# Binding a loop and its neighbouring strands in an ABM domain

A phenylalanine in a loop marks this site on the target, an ABM domain-containing protein from Actinomycetota. The starting design, a 93-residue helical minibinder, packs against it and hydrogen-bonds to its backbone, then extends its first helix across the neighbouring strands. All structures and outcomes here are computed predictions, and none comes from an experiment.

Target sequence: MVIVAGHLVVDPQHRDDYLSGCVEVVRQARRTAGCLDFALSADLIDPGRVNIFERWESQAAVEAFRGGGTSDEQAASIRCASVAEYDVEGERTLI

Starting binder sequence: SNWTFGFVLRVHFRNLAEDESAPPDIREAGREALELASIYRKSDEPGSRRRAREALEKARRAAGKLRRGGERYRESYAALRWLIEDMERRLAQ

Predicted structure:
């Protein structure tokens, strides 16, 4: 099982527009075989921060999902990003 | 996902290319790496494979510049090596 998690930072004035532009890729990811979870979320504290969480059945599923075309304009609005991939061997469900 | 890796790499190399505290050859390496990262997510349109091979040649030279830049650019070098190797696998198919 693979987790991809971290955050990106956009201009705070454009965060809502950025997130609106991502709705379709999130829907597409959640329909994709091997996707267990896929989320982009506004941070509660930092107004330009968008939190990223993805959970995939396998590394192959991670690498296969490229999403629909993201515009170069949308990518240009990102000031920085810090994202990592975690190879997870075990899971304990708390509920 | 490769969707997320695509924009993360583009942001990283754009920021490297624009980092005024970096030597000129490192900033040029950032621009060369950004070219490959920008193609990475493109469809397999006619001519795209030729552009990808040309961008790979530039990216290999950029990797040499980043490696010679020492410890400060080790992560940039590793990220670019990952991208080069992934693109090479895709073109071999």
């Amino acid at each position: 099982m693979v987790i991809v998690a971290g955050h990106l930072v956009v201009d705070p004035q454009h965060r809502d527009d950025y997130l609106s532009g991502c709705v379709e890729v999130v829907r597409q990811a959640r329909r994709t075989a091997g996707c267990l979870d896929f989320a982009l979320s506004a941070d509660l504290i930092d107004p330009g921060r968008v939190n990223i969480f993805e959970r995939w059945e396998s590394q192959a599923a991670v690498e296969a999902f490229r999403g629909g075309g993201t515009s170069d304009e949308q990518a240009a609005s990102i000031r920085c990003a810090s994202v990592a991939e975690y190879d997870v061997e075990g899971e304990r469900t708390l509920i | 996902s490769n969707w997320t890796f695509g924009f993360v790499l583009r942001v990283h190399f754009r920021n490297l290319a624009e980092d005024e505290s970096a030597p000129p050859d490192i900033r040029e390496a950032g621009r060369e790496a950004l070219e490959l990262a920008s193609i990475y997510r493109k469809s397999d349109e006619p001519g795209s494979r030729r552009r990808a091979r040309e961008a790979l040649e530039k990216a290999r030279r950029a990797a040499g510049k980043l490696r010679r830049g020492g410890e400060r650019y080790r992560e940039s070098y590793a990220a670019l090596r990952w991208l080069i190797e992934d693109m090479e696998r895709r073109l071999a198919q």

Each variant is made from, and compared with, the current lead, meaning the best design up to that point.

## The two ends of the first helix

The first variant changes binder Arg14 to Ile and Asn15 to Ser. Both original residues hydrogen-bond to the target backbone, Arg14 at Ala76 and Ile78, and Asn15 at Arg79. The variant ranks far lower than the starting design. It cannot be placed reliably on the target, so its contacts are unknown. Isoleucine has no side-chain donor and serine has a short reach, which suggests that those bonds are lost.

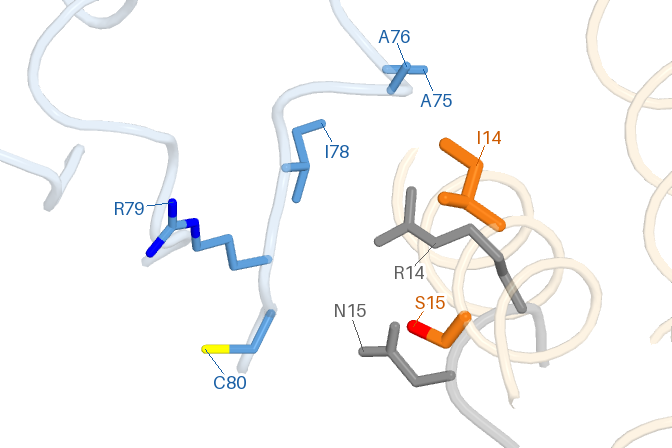
Binder Arg14 to Ile and Asn15 to Ser near target Ala76, Ile78 and Arg79, with old side chains gray, new ones orange and target residues blue. In every panel, a dashed line is a polar contact in that particular model; the text follows the consensus of the predictions, so the two can differ.

Binder Arg14 to Ala comes next, paired with Arg90 to Tyr. Arg14 makes the same backbone bonds, while Arg90, in the fourth helix, lies against target Arg66 despite their like charges. The pair is predicted to destabilize the complex, and no dependable pose emerges. Any relief of repulsion may be outweighed by the missing Arg14 bonds, though the effects cannot be separated.

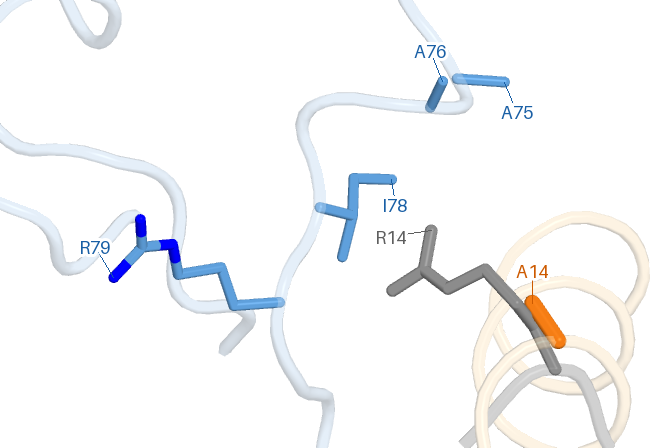
Binder Arg14 to Ala beside target Ala75, Ala76, Ile78 and Arg79.

Another variant combines binder Trp3 to Leu with Arg14 to Val, again replacing the backbone-binding arginine. Trp3 touches target Cys22, Val25, Phe38, Leu40, Phe65, Arg66 and Gly67, and hydrogen-bonds to Thr70 and the Phe65 backbone. This design ranks far lower. Its placement is uncertain, but smaller side chains at both ends of the helix plausibly loosen two attachments at once.

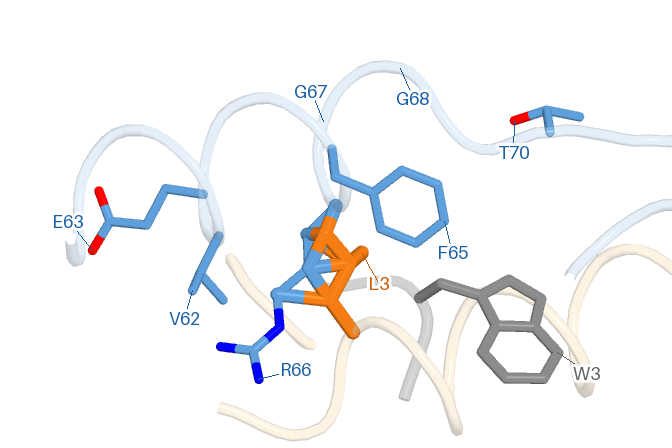
Binder Trp3 to Leu near target Phe65, Arg66, Gly67 and Thr70.

Binder Trp3 to Phe alters that largely hydrophobic contact alone, and is predicted to destabilize the complex. The smaller ring reaches only target Val25, Phe38 and Phe65, and the hydrogen bonds at this position disappear. Binder Phe5 also loses target Val4 and Val62. In this design, phenylalanine seems to fill the space less well and to shift the helix.

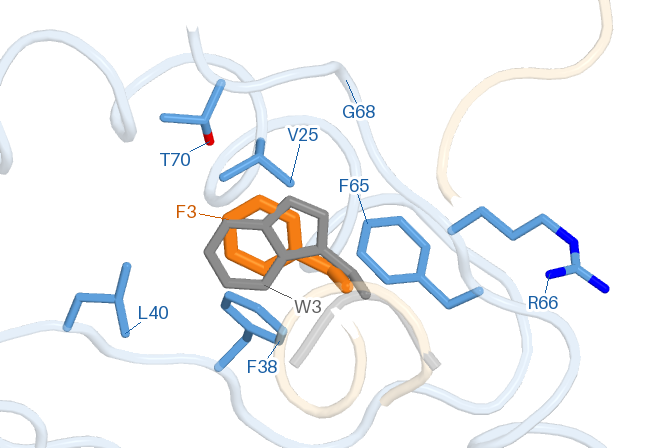
Binder Trp3 to Phe among target Val25, Phe38, Leu40 and Phe65.

## The strand surface and its borders

Binder Thr4 to Glu is tested with Arg90 to Lys. Thr4 hydrogen-bonds to target Glu54 and rests on Val83, while Arg90 adjoins target Arg66. The variant ranks lower and yields no trustworthy pose. Since lysine preserves the charge at position 90, a likely cause is the new carboxylate beside Glu54, but neither substitution is tested alone.

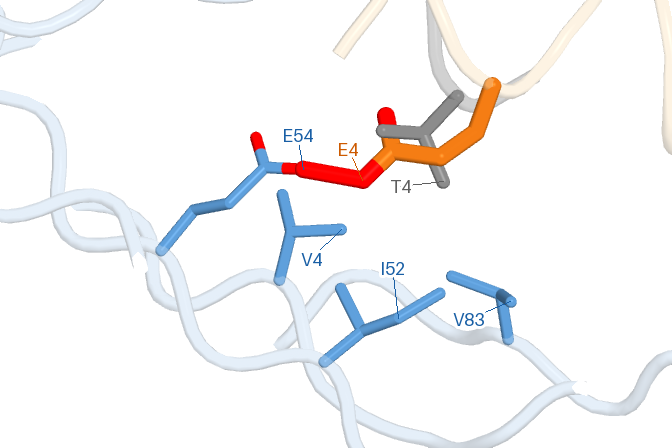
Binder Thr4 to Glu with target Val4, Ile52, Glu54 and Val83.

The next pair, binder Asn15 to Tyr and Arg90 to Asp, replaces the partners of the target's Arg79 backbone and Arg66, respectively. Together they are predicted to destabilize the complex. Yet Tyr15 keeps the backbone bond and adds packing against Arg79 and Cys80, while binder Asp90 and Asp86 form salt bridges with Arg66. These local gains do not explain the result. One possible cost is that binder Phe5 again parts from target Val4 and Val62.

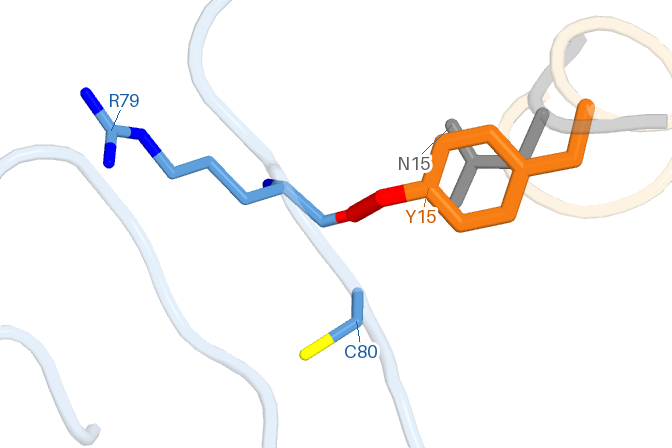
Binder Asn15 to Tyr next to target Arg79 and Cys80.

Binder Asn2 to Ala accompanies Val8 to Glu. Asn2 hydrogen-bonds to the target backbone at Val62, Glu63 and Phe65, and Val8 sits against target Ala81 and Val83. The combination ranks far lower, with no credible bound arrangement. Burying a charge on a nonpolar strand surface is a plausible penalty, although removing the asparagine side chain may contribute.

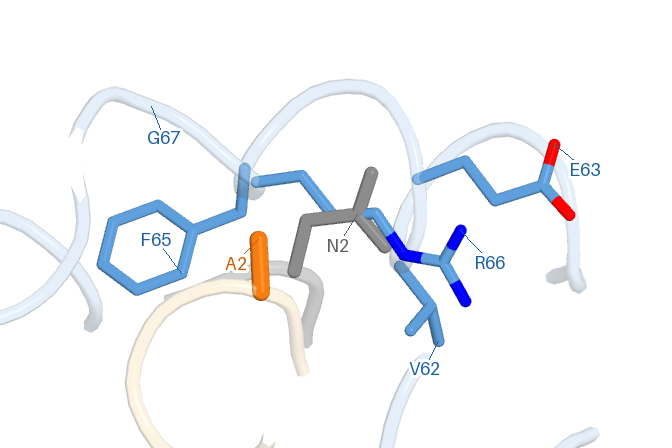
Binder Asn2 to Ala near target Val62, Glu63, Phe65 and Arg66.

## Around target Asp72 and Glu63

With the starting design still the current lead, binder Arg10 to Phe replaces a salt-bridge partner of target Asp72. The substitution is predicted to stabilize the complex and is carried forward. Phe10 lies against target Ala75, binder Asn2 gains contact with target Arg66, and binder Arg41 bonds to the target Thr70 backbone. Covering a small nonpolar patch may be worth more here than an ion pair that competes with water.

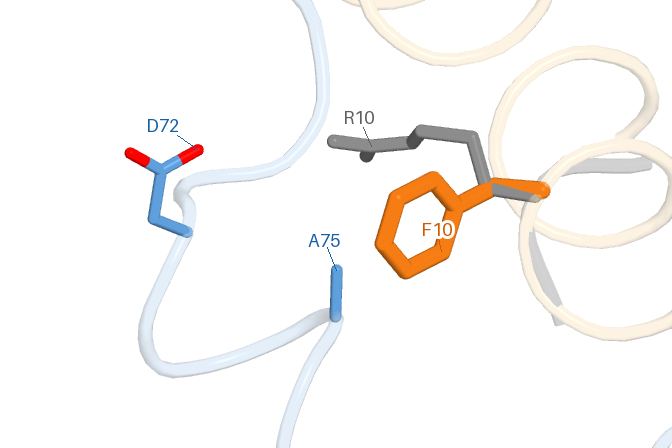
Binder Arg10 to Phe beside target Asp72 and Ala75.

Binder Asn2 to Glu follows. In the current lead, Asn2 touches target Glu63, hydrogen-bonds to Arg66, and makes main-chain bonds with Val62 and Phe65. The ranking is essentially unchanged, so Asn2 stays. Glu2 preserves the main-chain bonds and forms a salt bridge with Arg66, a gain perhaps offset by the nearby negative charge of Glu63.

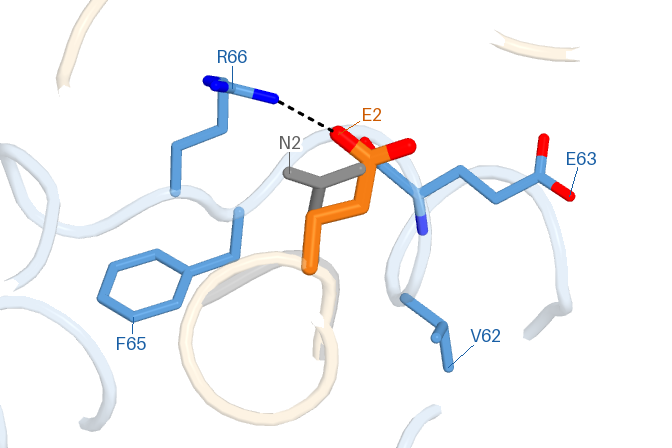
Binder Asn2 to Glu with target Val62, Glu63, Phe65 and Arg66.

Binder Asn15 to Glu is combined with Arg41 to Gln. Asn15 holds the target Arg79 backbone. Arg41, in the second helix, bonds to the backbone of target Thr70 and Ser71, touches Ala75 and pairs with Asp72. The variant ranks lower. Glu15 only grazes Arg79 and Cys80, and Gln41 contacts just Thr70. Either the lost Arg79 bond or the lost salt bridge could be responsible.

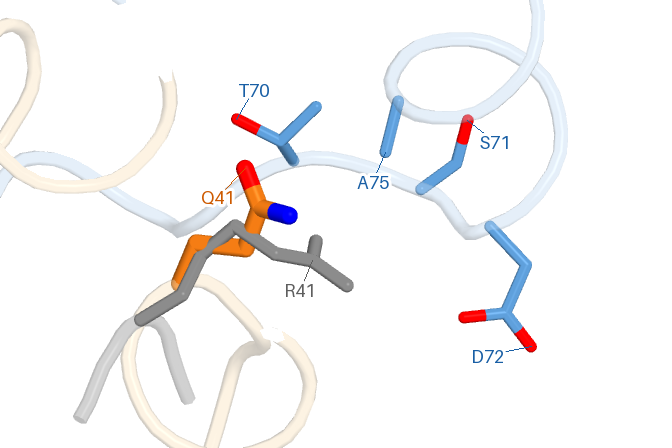
Binder Arg41 to Gln near target Thr70, Ser71, Asp72 and Ala75.

Binder Asn2 to His comes with Phe7 to Leu. Asn2 lies against target Glu63 and Arg66, while Phe7 touches target Leu8, Ile52, Thr70 and Ile78. This variant ranks higher, and both substitutions enter the current lead. His2 retains the main-chain bonds and adds packing against target Val62, and Leu7 meets Ala75 and Ile78. Binder Phe5, Val8 and Arg14 gain contacts with target Glu85, Ala81 and Ala76, respectively. The helix may be better seated, through either substitution or both.

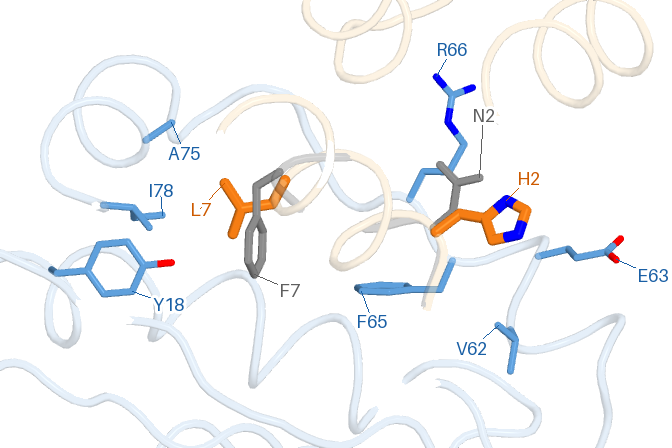
Binder Asn2 to His and Phe7 to Leu with target Val62, Glu63, Arg66, Ala75 and Ile78.

## The binder loop and target Arg66

Binder Ser43 to Pro and Asp44 to Glu alter loop residues that have no persistent contact with the target. Predicted stability stays about level, and neither is kept. Pro43 reaches target Arg66, Glu44 finds no lasting partner, and binder Leu7 loses target Ala75. The gain and loss may cancel.

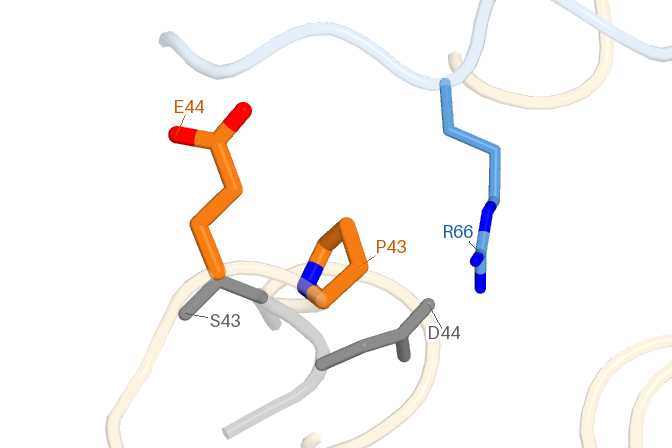
Binder Ser43 to Pro and Asp44 to Glu with target Arg66.

Binder Trp3 to Phe returns, now with Lys42 to Arg. Here Trp3 contacts target Val25, Phe38, Leu40, Phe65 and Arg66, while Lys42 just brushes target Asp72. The variant ranks about even with the current lead and is set aside. Phe3 touches Val25, Phe65, Arg66 and Thr70, and Arg42 has no regular partner. This time the main-chain bond to Phe65 survives, which may explain the tolerance. The difference could stem from the earlier substitutions or from Arg42.

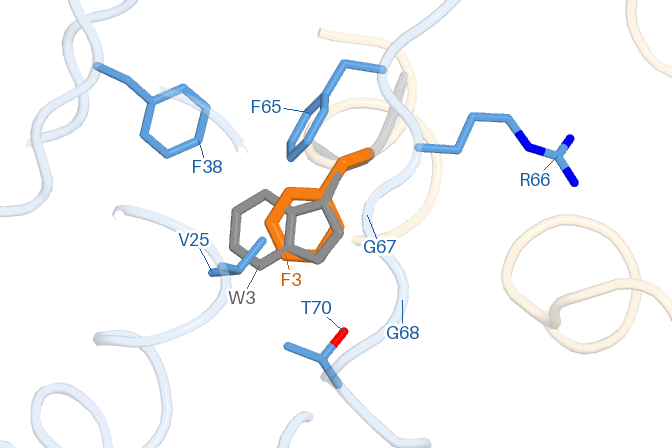
Binder Trp3 to Phe among target Val25, Phe38, Phe65, Arg66 and Thr70.

Binder Ser43 to Pro is next paired with Ser48 to Tyr, in the third helix. Neither serine engages the target consistently. The pair is predicted to stabilize the complex, and both are carried forward. Pro43 rests against target Arg66, and Tyr48 hydrogen-bonds to it. Because proline gives no net gain alongside Glu44, the longer reach of tyrosine probably matters, alone or together with a stiffer loop.

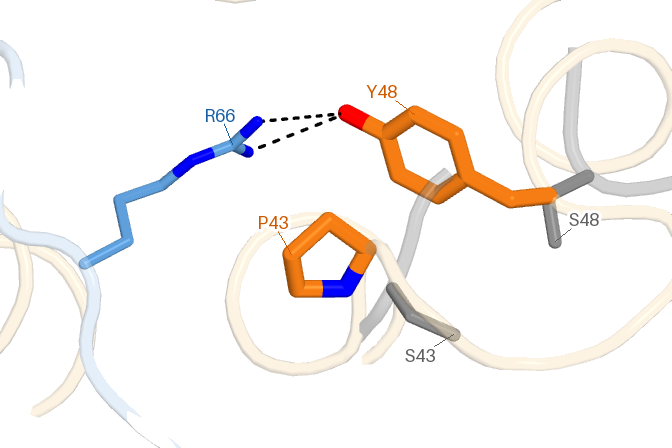
Binder Ser43 to Pro and Ser48 to Tyr around target Arg66.

## The contact faces of the first two helices

Binder Phe5 to Asn is tested with Val11 to Glu. Phe5 covers target Val4 and Glu85, and Val11 meets target Ile78 and Cys80. The variant ranks far lower. Asn5 makes no sustained contact, Glu11 lies against Ile78, Arg79 and Cys80, and binder His2 loses its main-chain bonds to target Val62 and Phe65. Making this face polar appears to unseat the start of the helix, though each substitution's share is unknown.

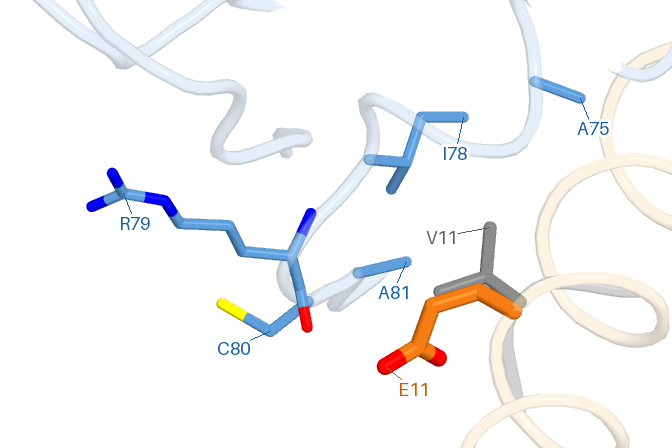
Binder Val11 to Glu near target Ile78, Arg79 and Cys80.

Binder Arg41 to Leu replaces a residue that hydrogen-bonds to target Thr70 and forms a salt bridge with Asp72. The substitution is predicted to destabilize the complex. Leu41 makes only a main-chain bond with Thr70, and binder Val8 loses target Ala81. As with glutamine here, the pairing with Asp72 is absent, suggesting that arginine's charge and reach are useful.

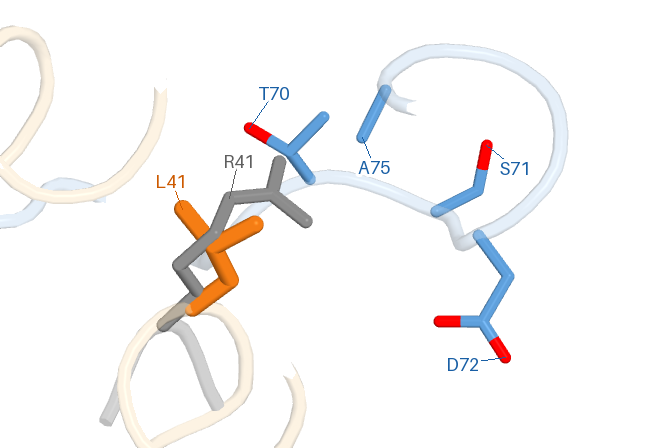
Binder Arg41 to Leu beside target Thr70, Ser71, Asp72 and Ala75.

## The interface as a whole

The best design overall carries Asn2 to His, Phe7 to Leu, Arg10 to Phe, Ser43 to Pro and Ser48 to Tyr. It ranks far higher than the start, and its interface is predicted with confidence.

Final binder sequence: SHWTFGLVLFVHFRNLAEDESAPPDIREAGREALELASIYRKPDEPGYRRRAREALEKARRAAGKLRRGGERYRESYAALRWLIEDMERRLAQ

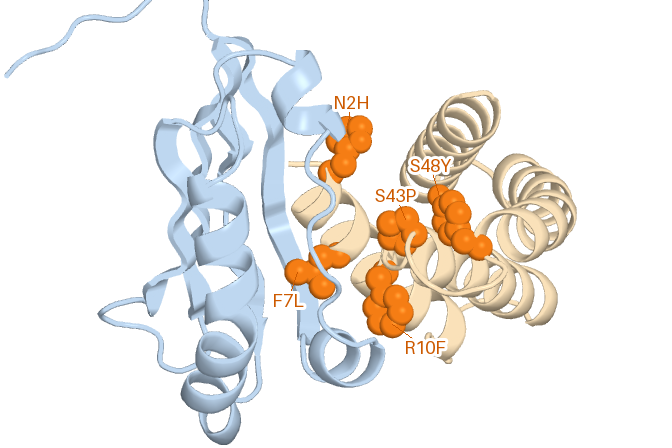
The final complex, with the target pale blue, the binder pale orange and side chains that differ from the start as orange spheres.

The predictions favor a first helix with a mostly nonpolar contact face. Binder position 3 suits an aromatic ring beside target Phe65, with tryptophan more dependable than phenylalanine. Binder Phe5, Val8 and Val11 cover the strands, Phe10 covers target Ala75, and His2 and Leu7 are favored as a pair.

Around this face, the favored polar residues have specific partners: binder Thr4 with target Glu54, Arg14 and Asn15 with the target backbone from Ala76 to Arg79, and Arg41 with target Thr70 and Asp72. Binder Pro43 and Tyr48 together suit target Arg66, whereas variants adding salt bridges to it bring no predicted gain. The predictions disfavor variants that remove binder Arg14 or Arg41, or place glutamate at binder positions 4, 8, 11 or 15, although most of that evidence comes from paired substitutions.